Scientist: The starting design is a 92-residue minibinder against a serine hydrolase domain-containing protein from Trichosporon asahii var. asahii.

The target sequence is: MSATKLKILCLHGFTSSAARLSRQLAPVVQASAPWANFTFVDAPFAVEPGYAWWRAQDRSGPDGDYAVYEGWPKSRTYLHDILREQGPFDGVLGFSQGAVVTSLLCLMPEFRDKFGFGVIIGGFKARDPELRRNYEESNPGFDRRSLHVWGREDDIVPPRASEKLSEMFKNPELIVHSGGHVIPTAEEEIGKWTAFFRERAGAKAAREGSKAKY

The binder starts as: MPKSVSDLSPEQRARLSKFLRAHMASVAKEADEKGDDNADIQVFSERKMKEFFKKNRSEVSRIFFGNPGSASDDEVDYAVSLIKDRINSIVG

Predicted structure:
């Protein structure tokens, strides 16, 4: 009897790539192979080095500083096409800028029903005011499972920012580690990664009835 | 003058990490006092960072320039630019 493996779309950070994220996540991918397959894509805008989902343009306003995310409409269309043409995906995973993208996919009505869970690593709420509407209290939120990962010593993305993002999610699980702005791959964290993906694969199998008698 | 954060010594980088986390805490405290829902993005503000660095000129001098003096306005501007460049290169 074969288990149904998860199919997970993976979104890299700013100036990074599918190839770089694959290397950063390799210990997790290797340990999770019994339960999950990972699909890595390059963001649509070539930057130097690598690729991006947007370029942030800093602005000042009466309520403080913010950003305009140049390129988001094209990235939105690109992701919609990937989810339609390469899906179905069971989950979406993102690191840094890709984590912000993943959070938006989880919270936007047009995307949130296209996959069953989100994995958000070193994430924060989008700084673009148009996109920040997705984090308002009136949004019913993401009621499917999510995994939120951040480091206590992150001096790029404040741990509080990642925590605040996680509060938009109704069924969160947390990996809070002792490092900085990194994907944690030490032995302790690997156990937590594999436990999450094993549980998600079991939930998929139960919905499909393949061995749910369970 | 360092060209990037990677030119700093391990001791300077450890001090920098603590200093940046103190900046983050300062922004969070101000936001809590004002009830500001946008506090999470003000940690990325160049203006807020410059204000914090100016309040802590001796630590800026120690971290970025390796001396016990007080950082000038030009040195603060330079230090802030290095951190902003690092952040922008990572988070976009």
């Amino acid at each position: 009897m074969s288990a149904t493996k998860l199919k997970i779309l993976c979104l890299h950070g700013f100036t990074s790539s599918a190839a770089r994220l694959s290397r950063q996540l390799a210990p997790v991918v290797q340990a999770s192979a019994p339960w999950a397959n990972f699909t890595f894509v390059d963001a649509p805008f070539a930057v130097e080095p690598g690729y991006a989902w947007w370029r942030a343009q800093d602005r000042s306003g009466p309520d403080g500083d913010y950003a305009v995310y140049e390129g988001w409409p094209k990235s939105r269309t690109y992701l919609h096409d990937i989810l339609r043409e390469q899906g179905p995906f069971d989950g979406v995973l993102g690191f840094s800028q890709g984590a912000v993208v993943t959070s938006l996919l989880c919270l936007m009505p047009e995307f949130r029903d296209k996959f069953g869970f989100g994995v958000i690593i070193g994430g924060f709420k989008a700084r673009d005011p148009e996109l920040r509407r997705n984090y308002e209290e009136s949004n019913p939120g993401f009621d499917r499972r999510s995994l939120h990962v951040w480091g206590r010593e992150d001096d790029i993305v404040p741990p509080r920012a990642s925590e605040k993002l996680s509060e938009m999610f109704k069924n969160p699980e947390l990996i809070v580690h002792s490092g900085g702005h990194v994907i944690p791959t030490a032995e302790e964290e690997i156990g937590k990664w594999t436990a999450f993906f094993r549980e998600r694969a079991g939930a998929k199998a139960a919905r499909e009835g393949s061995k749910a008698k369970y | 003058m360092p060209k990037s954060v990677s030119d700093l010594s391990p001791e300077q980088r450890a001090r920098l990490s603590k200093f940046l986390r103190a900046h983050m805490a300062s922004v969070a405290k101000e936001a809590d006092e004002k009830g500001d829902d946008n506090a999470d993005i003000q940690v990325f503000s160049e203006r807020k960072m410059k204000e914090f660095f100016k309040k802590n000129r001796s630590e800026v001098s120690r971290i970025f320039f390796g001396n016990p003096g007080s950082a000038s306005d030009d040195e603060v501007d330079y230090a802030v630019s290095l951190i902003k460049d690092r952040i922008n290169s990572i988070v976009g």

How does it sit?

Colleague: The structures and binding changes here all come from computation, and none has been observed experimentally. The binder's helix 1 lies along the target's acidic loop around D155 and reaches target R160. Helix 2 meets target D65, R127, R132 and P158. Helix 5 and the tail touch target residues including D58, F124, D155 and I156.

Scientist: With that as the baseline, what do the binder swaps R86→A and G92→K do together?

Colleague: The design ranks far worse. In helix 5, R86 forms a salt bridge with target D155 and rests against target I156; alanine does neither. At the tail, G92's backbone hydrogen bond to target R127 gives way to one with target Q97, and the lysine meets target A56. The lost bridge is a plausible cost, but either swap could be responsible.

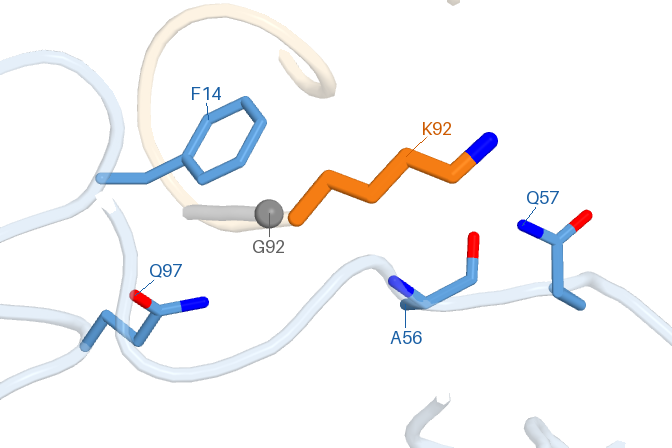
The binder's G92→K is shown with the old residue in gray, the new in orange, and target F14, A56, Q57 and Q97 in blue. Here and below, any dashes link polar atoms that lie close in one sampled model; the description keeps to bonds found in a majority of the models.

Scientist: What about Q42→M in helix 2?

Colleague: It ranks about the same. Glutamine touches target G64 and hydrogen-bonds to the backbone of target D65, while methionine finds no lasting partner. Those contacts seem dispensable, and the baseline stays.

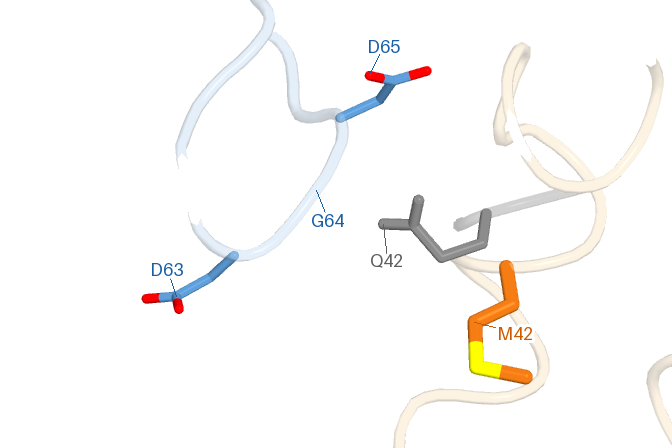
Binder Q42→M appears with target D63, G64 and D65.

Scientist: And M24→F in helix 1?

Colleague: That is predicted to bind better and becomes the baseline. Methionine lies against target D155, I156 and P158; phenylalanine keeps D155 and P158. It gains no partner, so the benefit may come from fit, with a rigid, flat ring sitting well against proline.

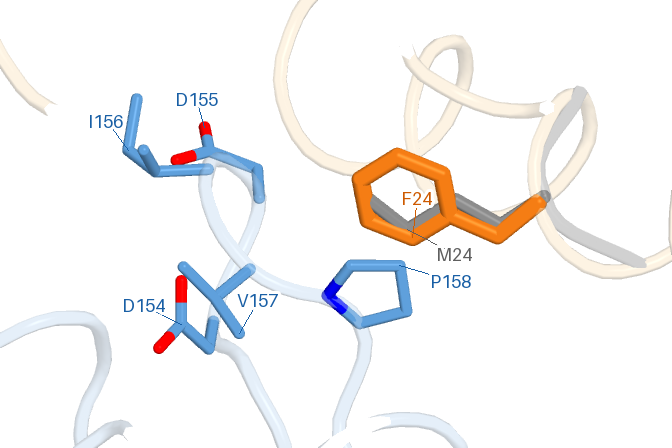
Binder M24→F is shown beside the target loop from D154 to P158.

Scientist: How does S17→N with G92→F fare?

Colleague: It comes out far behind in the prediction. In helix 1, asparagine keeps serine's contacts with target D155 and adds a hydrogen bond to the backbone of target E153. The terminal phenylalanine lies against target F14, A56 and R127, and its backbone bond moves from target R127 to Q97. Both designs replacing G92 fare badly, which suggests bulk is unwelcome there, though neither isolates that swap.

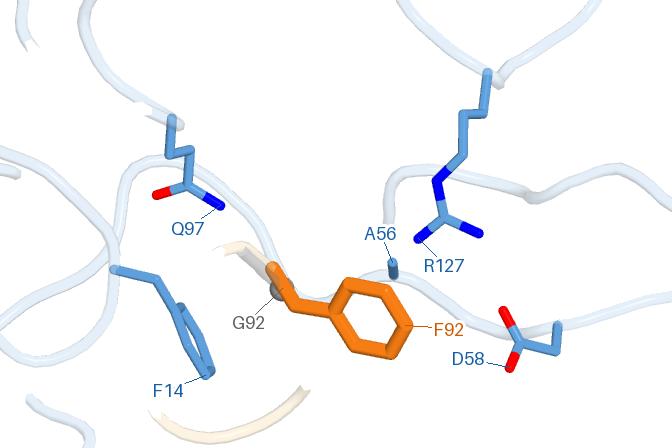
Binder G92→F appears among target F14, A56, D58, Q97 and R127.

Scientist: What happens with S17→K alone?

Colleague: It ranks worse. Serine's hydrogen bond to target D155 disappears, and lysine leans on target E153, which binder R21 no longer touches. Even beside an acidic loop, a positive charge apparently cannot replace a short, well-placed hydrogen bond donor.

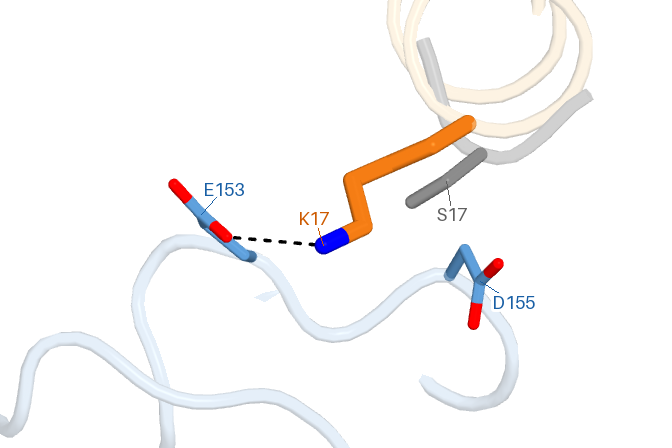
Binder S17→K is drawn with target E153 and D155.

Scientist: And V91→I in helix 5?

Colleague: This design comes out ahead in the prediction, so I91 joins F24 in the baseline. Valine and isoleucine both press against target F124. The extra carbon probably fills the space beside that aromatic ring more snugly.

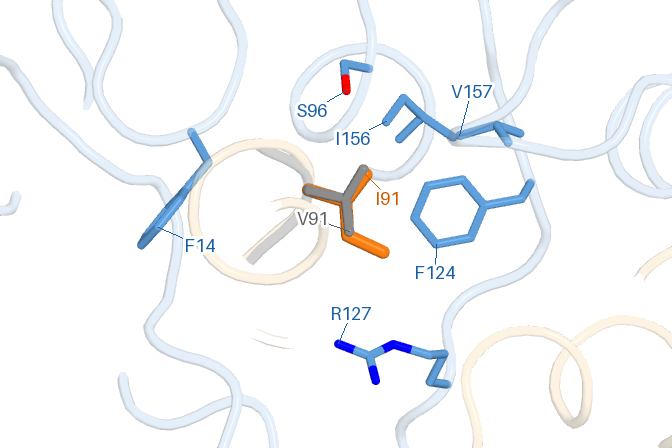
Binder V91→I is shown with target F14, S96, F124, R127, I156 and V157.

Scientist: What do R21→I and A28→E do in helix 1?

Colleague: Together they rank better, and both carry forward. Binder R21 rests on target E153, whereas isoleucine only grazes that loop. Binder E28 touches target R160 as alanine does, now bringing an opposite charge, though without a salt bridge. Binder Q42 and S45 each lose a contact with target D65. Charge attraction might help, but the contacts don't reveal which swap earns the gain.

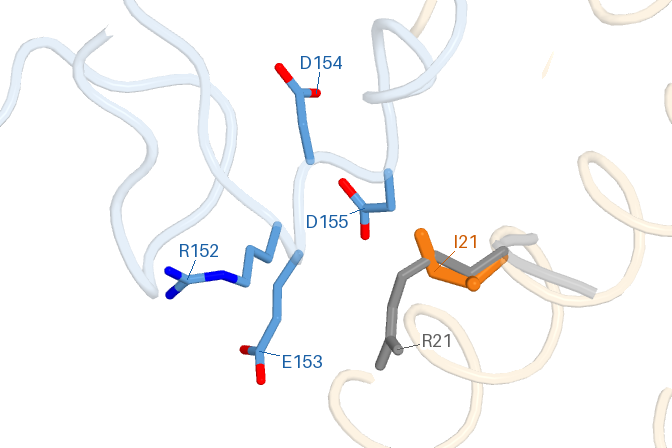
Binder R21→I appears beside target R152, E153, D154 and D155.

Scientist: Further along that helix, what about D32→N?

Colleague: The prediction is essentially level, so the baseline keeps D32. The neutral amide gives up aspartate's salt bridge to target R160. Meanwhile, binder E28 forms bridges to target R160 and K164, which may compensate.

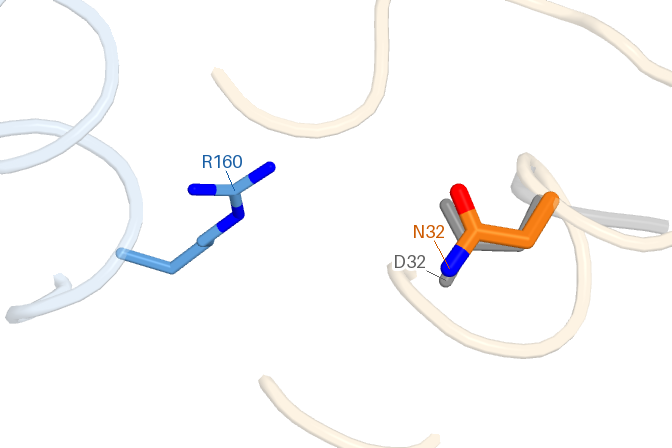
Binder D32→N is shown with target R160.

Scientist: And D32→A?

Colleague: It also ranks about the same and isn't kept. Alanine loses the bridge to target R160, while binder E28 pairs with target K164 and binder D40 touches target A161. Position 32 apparently need not even be polar.

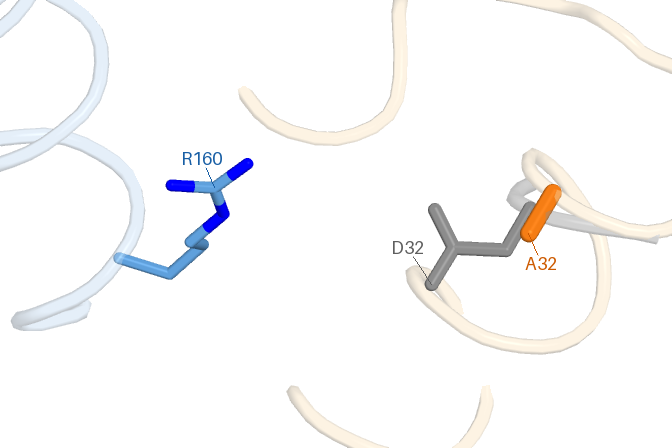
Binder D32→A is drawn with target R160.

Scientist: How about S45→Y, in the loop after helix 2?

Colleague: Predicted binding is about unchanged, and serine stays. Its hydrogen bond to target D65 is traded for tyrosine's bonds to the backbone of target D155 and I156. Binder D37 and A39 gain contacts around target K164, but binder I41, V43 and F44 lose packing. The gains and losses may cancel.

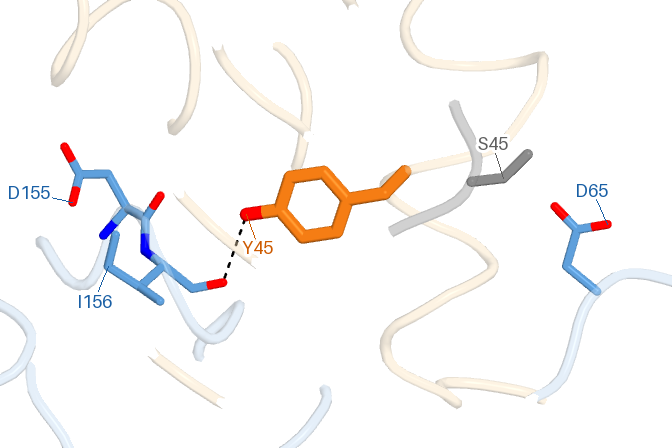
Binder S45→Y appears with target D65, D155 and I156.

Scientist: What does D37→E do?

Colleague: It roughly ties with the baseline, which stands. Either acid at this loop position only brushes target R132, so the added length seems to offer little.

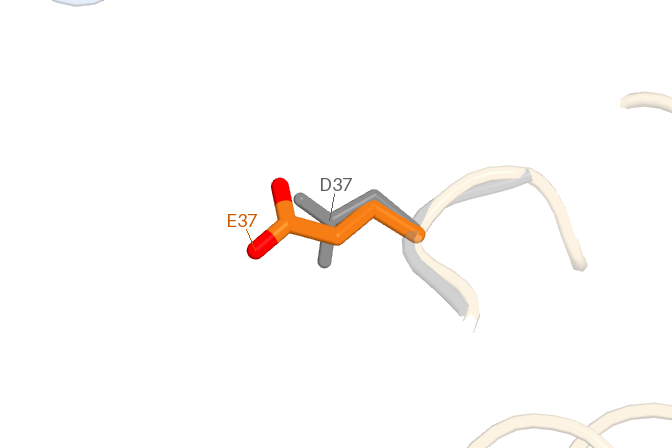
Binder D37→E is shown with no target residue near enough to draw.

Scientist: And F44→E in helix 2?

Colleague: That is predicted to bind far worse. Phenylalanine lies against target R127, while glutamate holds no stable contact, despite its complementary charge. The neighbours rearrange too: binder I41 moves from target R132 to P158 and R160, and binder V43 leaves target P158. The ring probably helps seat this helix.

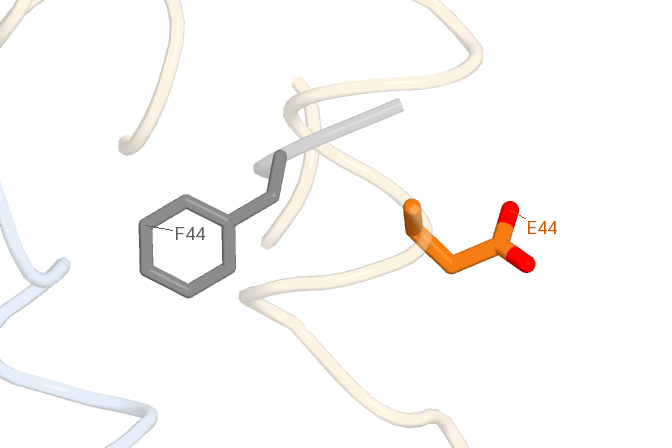
Binder F44→E is shown with the old binder overlaid on the new pose and no target residue close enough to draw.

Scientist: What about N88→G in helix 5?

Colleague: The ranking hardly moves, and asparagine stays. Both residues merely skim target F14, so this side chain seems to contribute little to the interface.

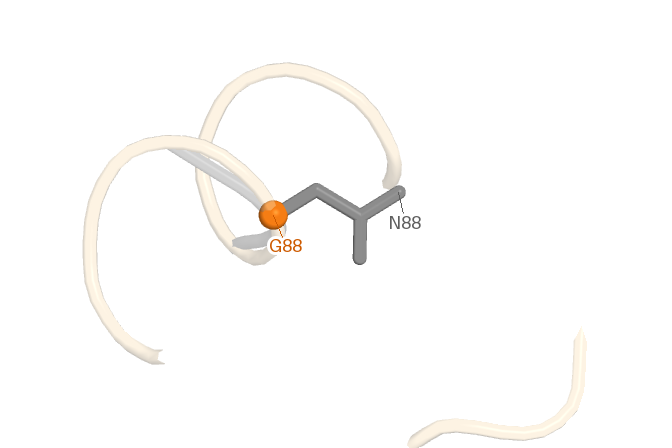
Binder N88→G appears without any target residue in drawing range.

Scientist: How does I41→E fare in helix 2?

Colleague: It falls behind in the prediction. Isoleucine packs against target D65 and R132. Glutamate leaves D65 and forms a salt bridge with R132, but binder D40 loses its own bridge there and turns to target R160. The new bridge thus seems only to replace an existing one, at the cost of nonpolar packing.

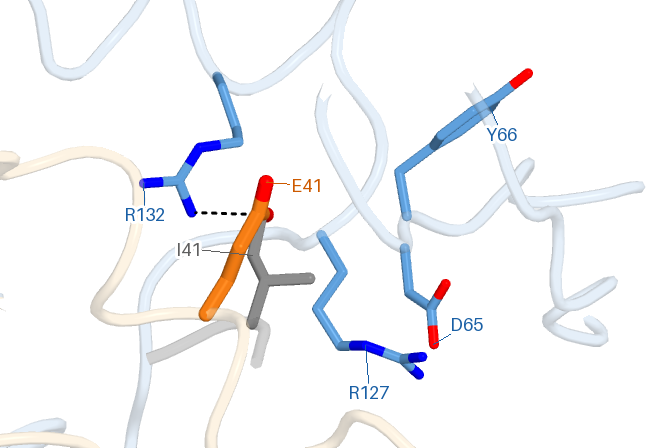
Binder I41→E is shown with target D65, Y66, R127 and R132.

Scientist: And I41→M together with R86→I?

Colleague: The pair ranks worse. Methionine keeps target R132 and trades target D65 for R127. Isoleucine at binder position 86 loses both the bridge to target D155 and the packing on target I156. That again points to the arginine mattering, although it is never changed alone.

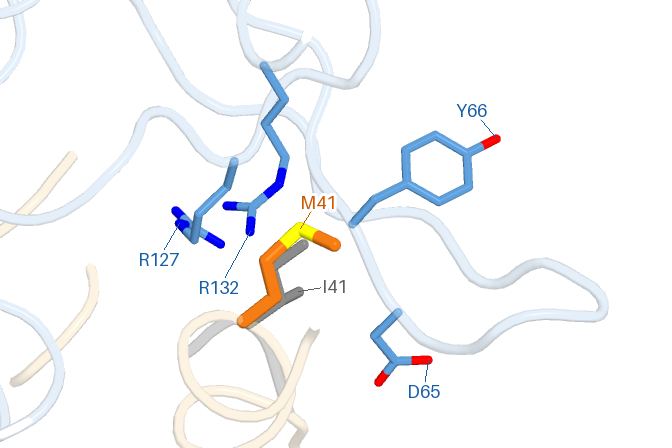
Binder I41→M is drawn with target D65, Y66, R127 and R132.

Scientist: What does D32→Y give?

Colleague: It is predicted to bind about as well as the baseline and isn't adopted. Tyrosine makes no lasting contact, so the bridge to target R160 goes. Binder E28, D40 and F44 pick up target K164, A161 and P158 respectively, perhaps offsetting the loss.

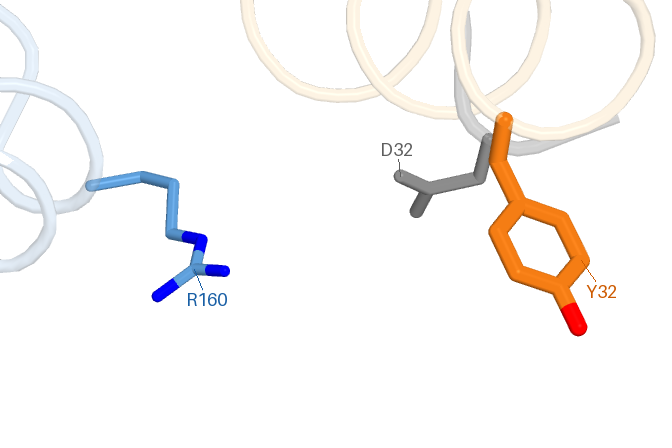
Binder D32→Y appears with target R160.

Scientist: Which design is best overall?

Colleague: The one carrying R21→I, M24→F, A28→E and V91→I. It ranks far better than the start, and its interface is predicted with confidence.

Its sequence is: MPKSVSDLSPEQRARLSKFLIAHFASVEKEADEKGDDNADIQVFSERKMKEFFKKNRSEVSRIFFGNPGSASDDEVDYAVSLIKDRINSIIG

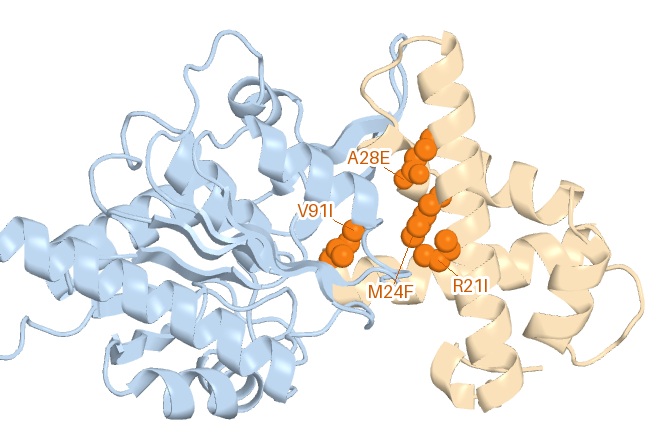
The whole complex shows the target in pale blue and the binder in pale orange, with side chains that differ from the start as orange spheres.

Scientist: So what does this target want from a binder?

Colleague: The predictions favor well-fitted nonpolar side chains: an aromatic ring at binder position 24 against target P158, another at 44 against target R127, and isoleucines at 91 against target F124 and at 41 against target R132. Around target D155, they favor keeping the binder's small donor S17 and probably its positively charged R86. Binder I21 and E28 are favored as a pair, while binder positions 32, 37, 42, 45 and 88 tolerate the swaps tried.

They argue against lysine at binder position 17 and, less certainly, a bulky replacement for the terminal glycine. They also disfavor trading the packing at binder positions 41 or 44 for glutamate, even with target arginines close by.